Mutations in a nanobody designed against a Cryobacterium peptidyl-prolyl cis-trans isomerase

The surface that the nanobody covered on the Cryobacterium peptidyl-prolyl cis-trans isomerase was a patch of aromatic and aliphatic side chains, drawn from strands, helices and loops and accompanied by polar and charged residues. All structures and binding outcomes described here were computed, and none was measured.

The target had the sequence: MTDLNSKPEIDFPEGAAPEQLEITDVVVGDGAEATAGATVDVHYLGVEFASGDEFDSSWNRGQSINFPLRSLIAGWQEGIPGMKVGGRRKLVVPPHLAYGPAGSGHRLSGQTLIFVIDLLGVS

The starting nanobody had the sequence: EVQLVESGGGLVQPGGSLRLSCTTSTSILLILFIGWYRQAPGKQRELVASINSLGKKEYADSMKGRFTISRDNARNTVFLEMNNLTTEDTAVYYCNANLILRLPDRSDYWGQGTQVTVSS

Folding the sequences together gives this model.
């Protein structure tokens, strides 16, 4: 049984990075559904696909984040709608849906990123 | 929307020290990478030091041992301690931040810069 009260663990990715967004429900929630225009309250963990290195985590900060989906990277805007509160979803996000191609000015540009996202609330 | 305000620059003699500060208008916990770049006259802007959201520090090889980056999360401030300064450290020092999870064209912010001049 997946423990939703703790930071998830992510296995090392295998194979080539996908060219399109990959969405996998680890746990399907039973609460309110996030829509495209929602503001979401989440815990998340992010790792780089190529290295498996963690680059960010709300778990390590001890505090969830609360943001409108419209302000977030495209992979989240596409990948989070349909989640229900209480759910955990894994996204594998290619660079064009994350921080853009290499050289785009962000430290994570050119990277495929893996997120595991726990939806805690919608509004 | 995020504003970065540098302070602490100035004129210092060779061998001296300065402490730069960068205060953000948003919580530093919402920033993926924050740190310092510098640009000397006629040169390209270069990384000096950065710290990520997990607290991992990065230094350009030439600055290791002389410069120390740190942060005060409660005050939304990042510091650069610069020791044993030489004339080659003369530059405008810029604070730079990359936000967590934001769209790429709204995730990268720069301060106006603070001048550091090392001269006898």
């Amino acid at each position: 049984m997946t423990d939703l009260n703790s930071k998830p663990e992510i296995d090392f990715p295998e194979g080539a990075a996908p060219e399109q967004l990959e969405i996998t429900d680890v746990v399907v929630g039973d609460g309110a559904e996030a829509t495209a225009g929602a503001t979401v309250d989440v815990h998340y963990l992010g790792v780089e696909f190529a290295s498996g290195d963690e680059f960010d985590s709300s778990w390590n900060r001890g505090q969830s984040i609360n943001f409108p989906l419209r302000s977030l990277i495209a992979g989240w805007q596409e990948g989070i709608p349909g989640m229900k509160v209480g759910g955990r979803r894994k996204l594998v996000v290619p660079p064009h849906l994350a921080y853009g191609p290499a050289g785009s000015g962000h430290r994570l540009s050119g990277q495929t990123l893996i997120f595991v996202i726990d939806l805690l609330g919608v509004s | 929307e995020v504003q970065l305000v540098e302070s602490g620059g100035g004129l210092v003699q060779p061998g001296g020290s300065l402490r730069l500060s960068c205060t953000t208008s948003t919580s530093i916990l919402l920033i993926l990478f924050i740190g310092w770049y510098r640009q000397a006259p006629g040169k390209q802007r270069e990384l000096v030091a950065s710290i990520n959201s997990l607290g991992k520090k990065e230094y350009a090889d030439s600055m290791k041992g002389r410069f120390t980056i740190s942060r005060d999360n409660a005050r939304n401030t990042v510091f650069l301690e610069m020791n044993n300064l030489t004339t080659e450290d003369t530059a405008v020092y810029y604070c730079n931040a990359n936000l967590i999870l934001r769209l790429p064209d709204r995730s990268d912010y720069w301060g106006q810069g603070t001048q550091v001049t090392v001269s006898s």

Residues were numbered sequentially along each chain, not by an antibody scheme. The nanobody initially used all three binding loops: CDR1 lay against target residues including Phe55, Arg61 and Phe67, CDR2 bonded to the target's Asp56 and Arg107, and CDR3 reached its Tyr44, Ser71 and Trp76. Each variant was made from the reference, meaning the best design so far, and compared with it. Mutations were carried forward only when a variant became the reference.

The first variant changed serine 53 to methionine in CDR2, where the serine had hydrogen-bonded to the target's Asp56. Computed binding went down sharply. Methionine rested against target Asp56 and Arg61 without that bond, while binder Leu29 lost its hold on Arg61 and binder Leu54 its contact with Asp56. The longer, nonpolar side chain probably both removed a polar anchor and displaced its neighbours.

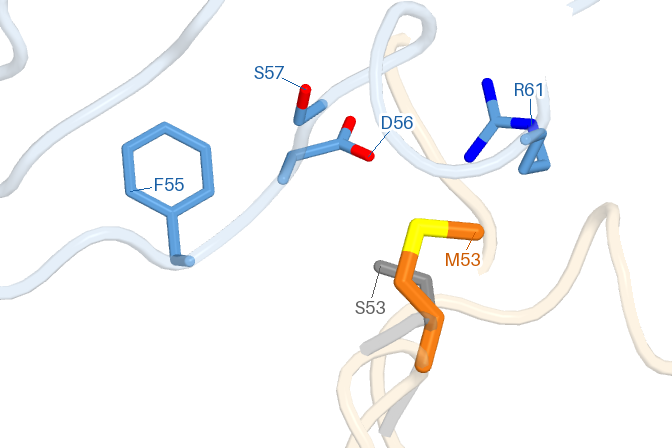
Serine 53 to methionine, with the old side chain in gray, the new one in orange and target Phe55, Asp56, Ser57 and Arg61 in blue. Each close-up shows one of several predicted models, with close polar atoms joined by dashes; the discussion ignores those that don't recur across predictions.

In CDR3, isoleucine 100 to valine shortened a residue that only grazed the target's Tyr44, Asp56, Phe67 and nearby residues. Computed binding stayed about level. Valine settled against target Tyr44, and the missing methyl group had apparently contributed little.

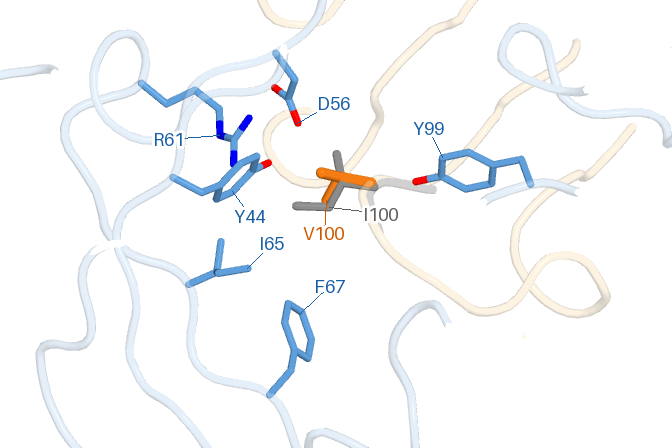
Isoleucine 100 to valine, among target Tyr44, Asp56, Phe67 and Tyr99.

Leucine 103 to arginine altered a CDR3 residue that lay against target Ser71 and Leu72 and shared a backbone hydrogen bond with Ser71. Computed binding went up, and this variant became the reference. Arginine made the same contacts as leucine, so these did not explain the gain, although its long aliphatic stem could plausibly do leucine's packing.

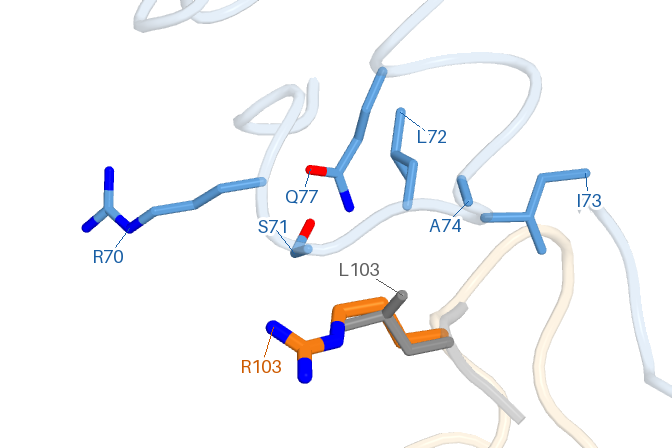
Leucine 103 to arginine, beside target Arg70, Ser71, Leu72 and Ile73.

Three mutations then came together: isoleucine 28 to leucine in CDR1, lysine 57 to isoleucine in CDR2 and serine 107 to asparagine in CDR3. The first two positions had no lasting contact with the target, and the serine brushed its Tyr99 and His106. Computed binding rose, and all three joined Arg103 in the new reference. Asn107 hydrogen-bonded to target His106, while positions 28 and 57 stayed out of contact. Binder Ile100 and Arg102 gained packing against target Phe67 and Ser71 respectively, and binder Leu32 left target Leu108. The longer reach of the amide was a plausible cause, but no mutation was tested alone.

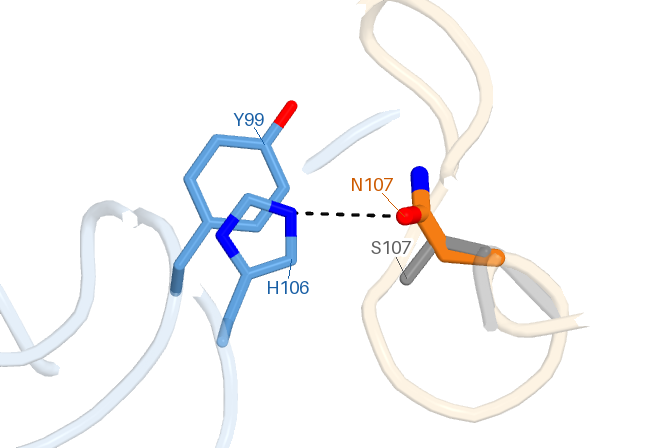
Serine 107 to asparagine, with target Tyr99 and His106.

Within CDR3, asparagine 98 to aspartate was combined with arginine 103 to alanine and proline 104 to arginine. Asn98 had skimmed target His106 and Arg107, Arg103 had held target Ser71 and Leu72, and Pro104 had leaned on target Tyr99. The combination brought computed binding down. Asp98 bonded to target His106 and Arg104 to the backbone of target Ser104, but Ala103 lost the backbone bond to Ser71, and binder Asn107 its bond to His106. The new bonds seemed not to repay those lost.

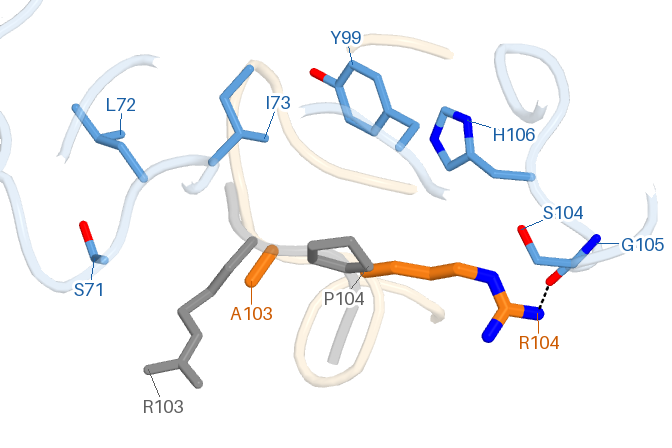
Arginine 103 to alanine and proline 104 to arginine, near target Ser71, Tyr99, Ser104 and His106.

Another variant carried leucine 32 to glutamate, leucine 101 to arginine and arginine 103 to glycine. Leu32 in CDR1 had touched target Phe55 and Asp56, and Arg103 target Ser71 and Leu72. Leu101 in CDR3 had sat among target Tyr44, Ile65, Trp76 and Phe115, its backbone bonded to Ile73 and Tyr99. Computed binding fell steeply, and the nanobody could not be placed reliably. Charges at two hydrophobic contacts and a more flexible backbone could each have contributed.

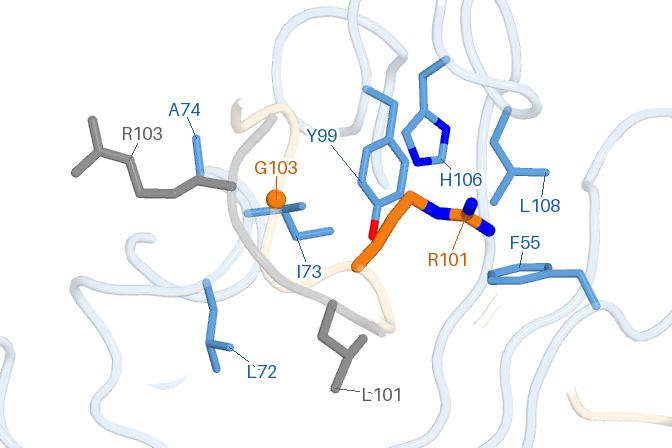
Leucine 101 to arginine and arginine 103 to glycine, laid onto the reference pose near target Leu72, Ile73 and Tyr99.

Leucine 29 to phenylalanine enlarged a CDR1 residue that lay against target Arg61 and hydrogen-bonded to it through the backbone. There was little change in computed binding. The ring kept the packing without the bond, which suggested that either hydrophobic side chain could serve here.

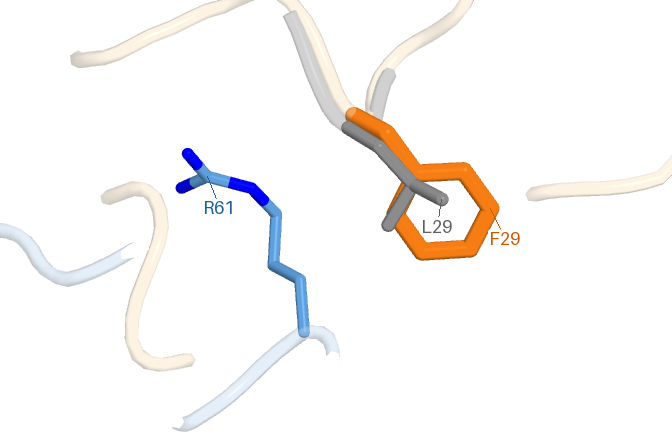
Leucine 29 to phenylalanine, next to target Arg61.

Leucine 29 to phenylalanine was next joined by two reversions, isoleucine 57 to lysine and asparagine 107 to serine. In the reference, Leu29 engaged target Arg61, Ile57 had no stable partner and Asn107 bonded to target His106. Computed binding went down. Phe29 still met Arg61, but Ser107 made no bond to His106, and binder Arg102 drew away from target Ser71. Since Phe29 alone had been neutral, the reversions were the likelier cause, with the contacts pointing to position 107.

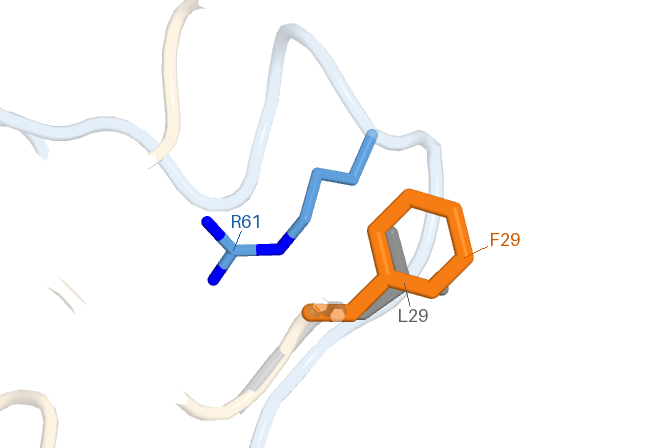
Leucine 29 to phenylalanine in the combined variant, with target Arg61.

Asparagine 98 to leucine replaced a CDR3 residue in glancing contact with target His106 and Arg107. This lowered computed binding, even though leucine packed more fully against both. The contacts gave no clear reason, although a nonpolar side chain may have been a poor match for these polar neighbours.

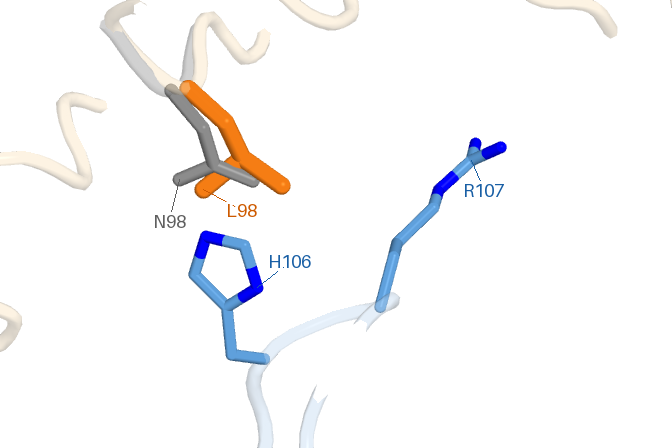
Asparagine 98 to leucine, beside target His106 and Arg107.

Further along CDR3, arginine 102 to leucine changed a residue resting on target Phe67 and Ser71. Computed binding dropped. Leucine kept both contacts, but the loop's other interactions shifted. Binder Asn98 and Arg103 gained bonds to the target backbone, whereas Ile100, Leu101 and Asn107 lost their respective links to target Phe67, Ile65 and His106. Arginine may therefore have helped to position the loop as a whole.

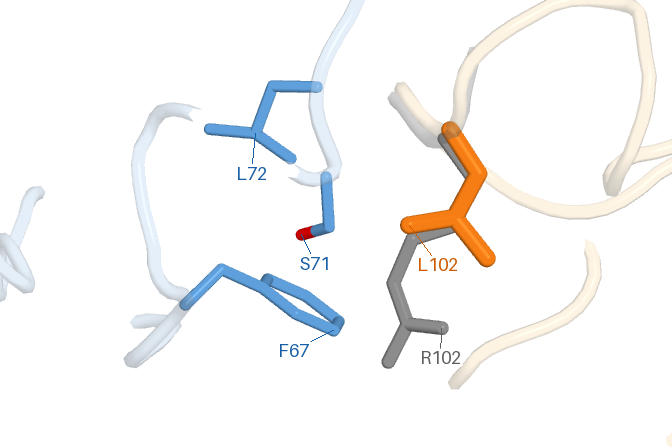
Arginine 102 to leucine, with target Phe67, Ser71 and Leu72.

Leucine 101 to lysine was tested alone, at the position surrounded by target Tyr44, Ile65, Trp76 and Phe115. Computed binding went down by a wide margin, and no dependable arrangement of the complex emerged. The likely reason was the cost of stripping water from a charged amine to place it in a largely hydrophobic pocket.

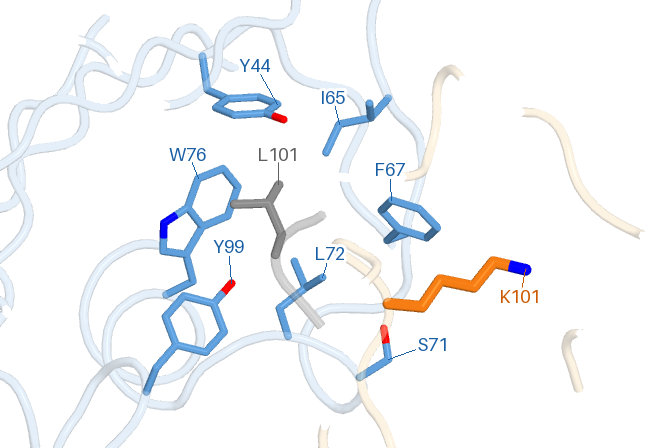
Leucine 101 to lysine, laid onto the reference pose among target Tyr44, Ile65, Trp76 and Tyr99.

Serine 53 to proline returned to the CDR2 residue that bonded to target Asp56. A large fall in computed binding followed. Proline made only faint contact with target Asp56 and Arg61, and binder Leu54 came away from target Phe55 and Asp56. Like methionine, proline lacks a hydroxyl, so both results pointed to a need for a small hydrogen-bond donor here.

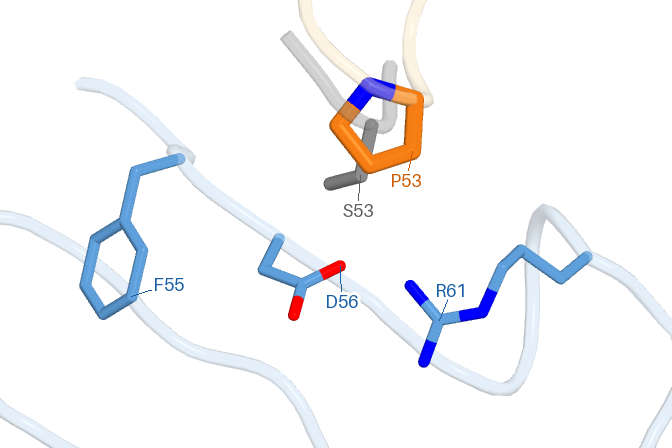
Serine 53 to proline, near target Phe55, Asp56 and Arg61.

Isoleucine 100 to threonine put a polar group where the reference leaned on target Phe67. Computed binding was essentially unchanged. Threonine hydrogen-bonded to target Tyr44 and Asp56, and binder Leu30 took up contact with Phe67. The new bonds perhaps just offset the cost of burying a hydroxyl.

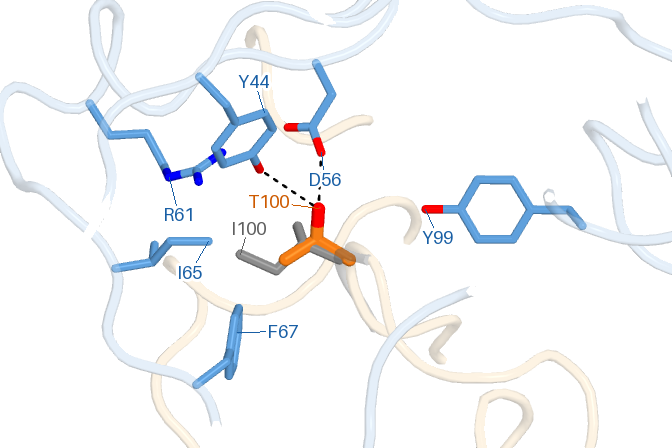
Isoleucine 100 to threonine, among target Tyr44, Asp56, Arg61 and Phe67.

Three adjacent CDR3 residues were changed at once: isoleucine 100 to alanine, leucine 101 to lysine and arginine 102 to tyrosine. Between them they had covered the target's Phe67, Ser71 and hydrophobic pocket. Computed binding fell far below that of the reference, and the nanobody's position became uncertain. Lys101 had done as much alone, so little could be inferred about the other two mutations.

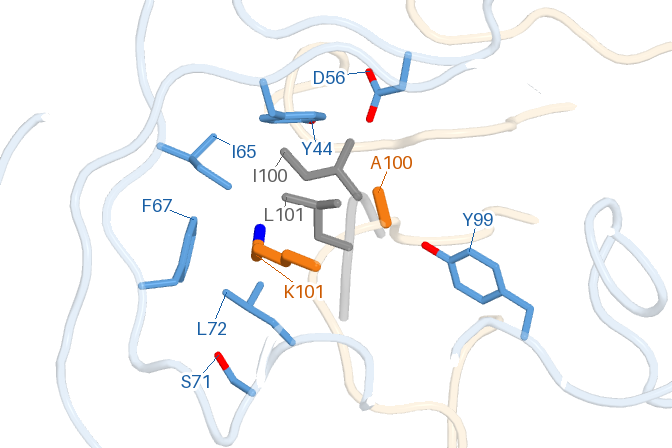
Leucine 101 to lysine and isoleucine 100 to alanine, with target Tyr44, Ile65, Phe67 and Tyr99.

Leucine 32 to valine, asparagine 52 to aspartate and isoleucine 100 to phenylalanine altered one residue in each loop. Leu32 had lain on target Phe55 and Asp56, Asn52 had just reached Phe55, and Ile100 had met target Phe67. Computed binding went down steeply, leaving no trustworthy model of the contacts. Crowding by the ring, repulsion between Asp52 and target Asp56, and lost packing at position 32 were all possible causes.

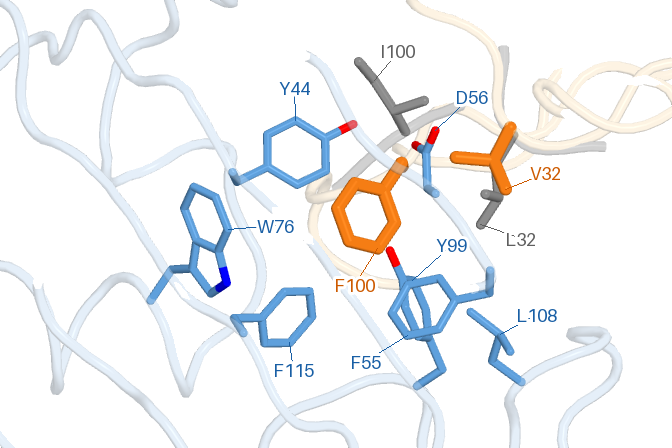
Isoleucine 100 to phenylalanine and leucine 32 to valine, near target Tyr44, Phe55, Asp56 and Trp76.

Arginine 103 to aspartate reversed the charge of the residue lying along target Ser71 and Leu72. Computed binding declined. Aspartate lost the backbone bond to Ser71, and binder Ile100, Leu101 and Asn107 also gave up contacts. Alanine had lost the same bond while leucine and arginine kept it, suggesting that a longer side chain helped to seat this stretch of backbone.

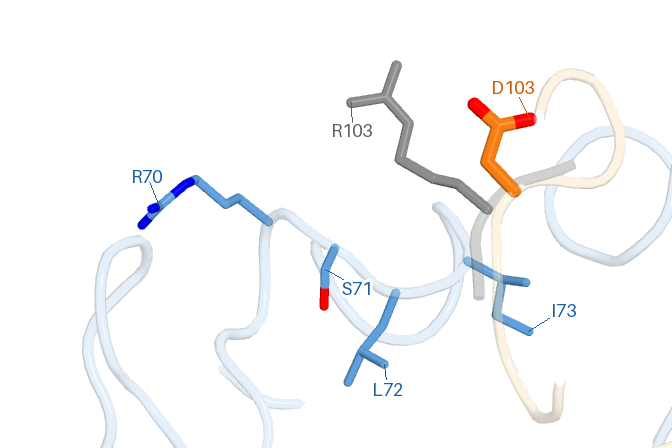
Arginine 103 to aspartate, beside target Arg70, Ser71, Leu72 and Ile73.

Leucine 101 to isoleucine, arginine 102 to histidine and arginine 103 to leucine changed the segment running from the target's pocket to its Phe67, Ser71 and Leu72. Together they sent computed binding far down. Most contacts and the backbone bonds survived, although Ile101 touched target Leu72 in place of Ile65, and binder Ile100 left target Phe67. Giving up Arg103 probably accounted for some of the fall, but the contacts did not explain its size.

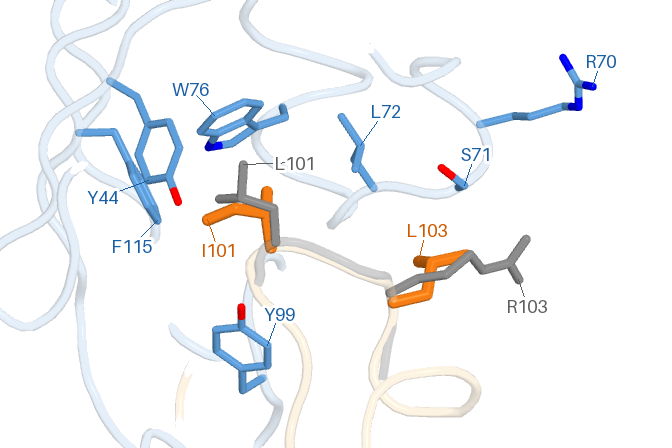
Leucine 101 to isoleucine and arginine 103 to leucine, with target Tyr44, Ser71, Leu72, Trp76 and Phe115.

Leucine 29 to phenylalanine was also combined with leucine 30 to arginine and arginine 102 to leucine. Leu29 had held target Arg61, Leu30 had grazed target Phe67, and Arg102 had lain on target Phe67 and Ser71. Computed binding dropped heavily. Phe29 lost steady contact, Arg30 only brushed Arg61, and binder Ile31 moved onto Arg61 and Phe67. Binder Leu32 lost target Asp56, and binder Ser50 its bond to target Arg107. Leu102 alone had cost less, so repulsion between Arg30 and target Arg61 may have added to the loss, though this was not isolated.

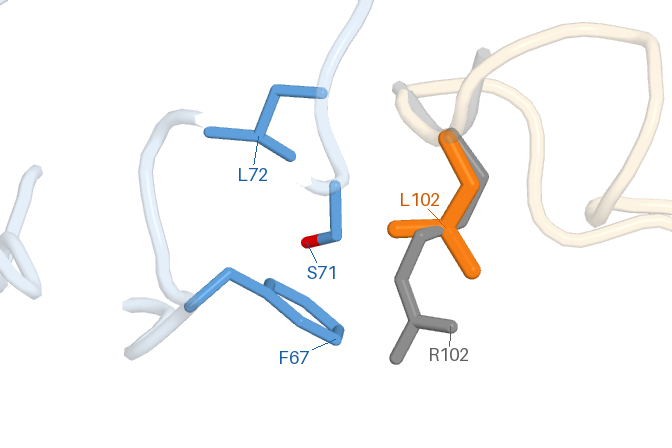
Arginine 102 to leucine in the combined variant, beside target Phe67, Ser71 and Leu72.

The best design was thus the fourth variant, carrying isoleucine 28 to leucine, lysine 57 to isoleucine, leucine 103 to arginine and serine 107 to asparagine. Its computed binding was above that of the starting nanobody, and its interface was predicted with moderate confidence.

Its sequence was: EVQLVESGGGLVQPGGSLRLSCTTSTSLLLILFIGWYRQAPGKQRELVASINSLGKIEYADSMKGRFTISRDNARNTVFLEMNNLTTEDTAVYYCNANLILRRPDRNDYWGQGTQVTVSS

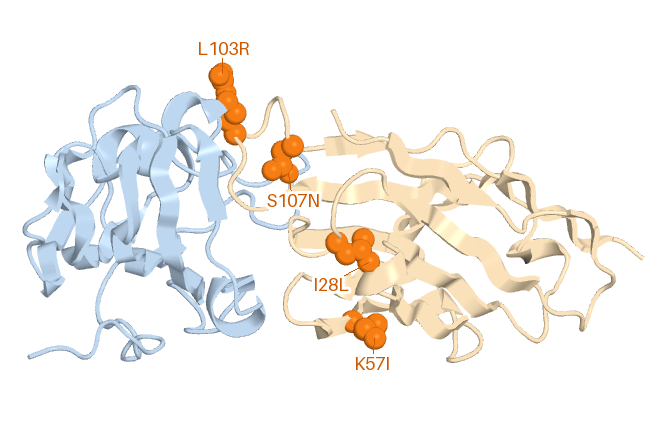
The whole final complex, with the target in pale blue, the nanobody in pale orange and the side chains that differ from the start as orange spheres.

Against this target, the predictions favored a binder with Leu101 in the pocket formed by the target's Tyr44, Ile65, Trp76 and Phe115, and with the small hydroxyl-bearing Ser53 bonded to target Asp56. They preferred arginine at binder positions 102 and 103, along target Phe67, Ser71 and Leu72, and asparagine near target His106 at position 98 and, less certainly, 107. Binder Leu32 and Leu54 covered target Phe55, while binder Phe33, Ser50 and Glu58 met target Arg107 through packing, a hydrogen bond and a salt bridge, although none of these was varied alone. Binder position 100 accepted isoleucine, valine or threonine, and position 29 leucine or phenylalanine. The predictions disfavored a positive charge at 101, loss of the hydroxyl at 53, leucine at 98 or 102, and a short acidic side chain at 103.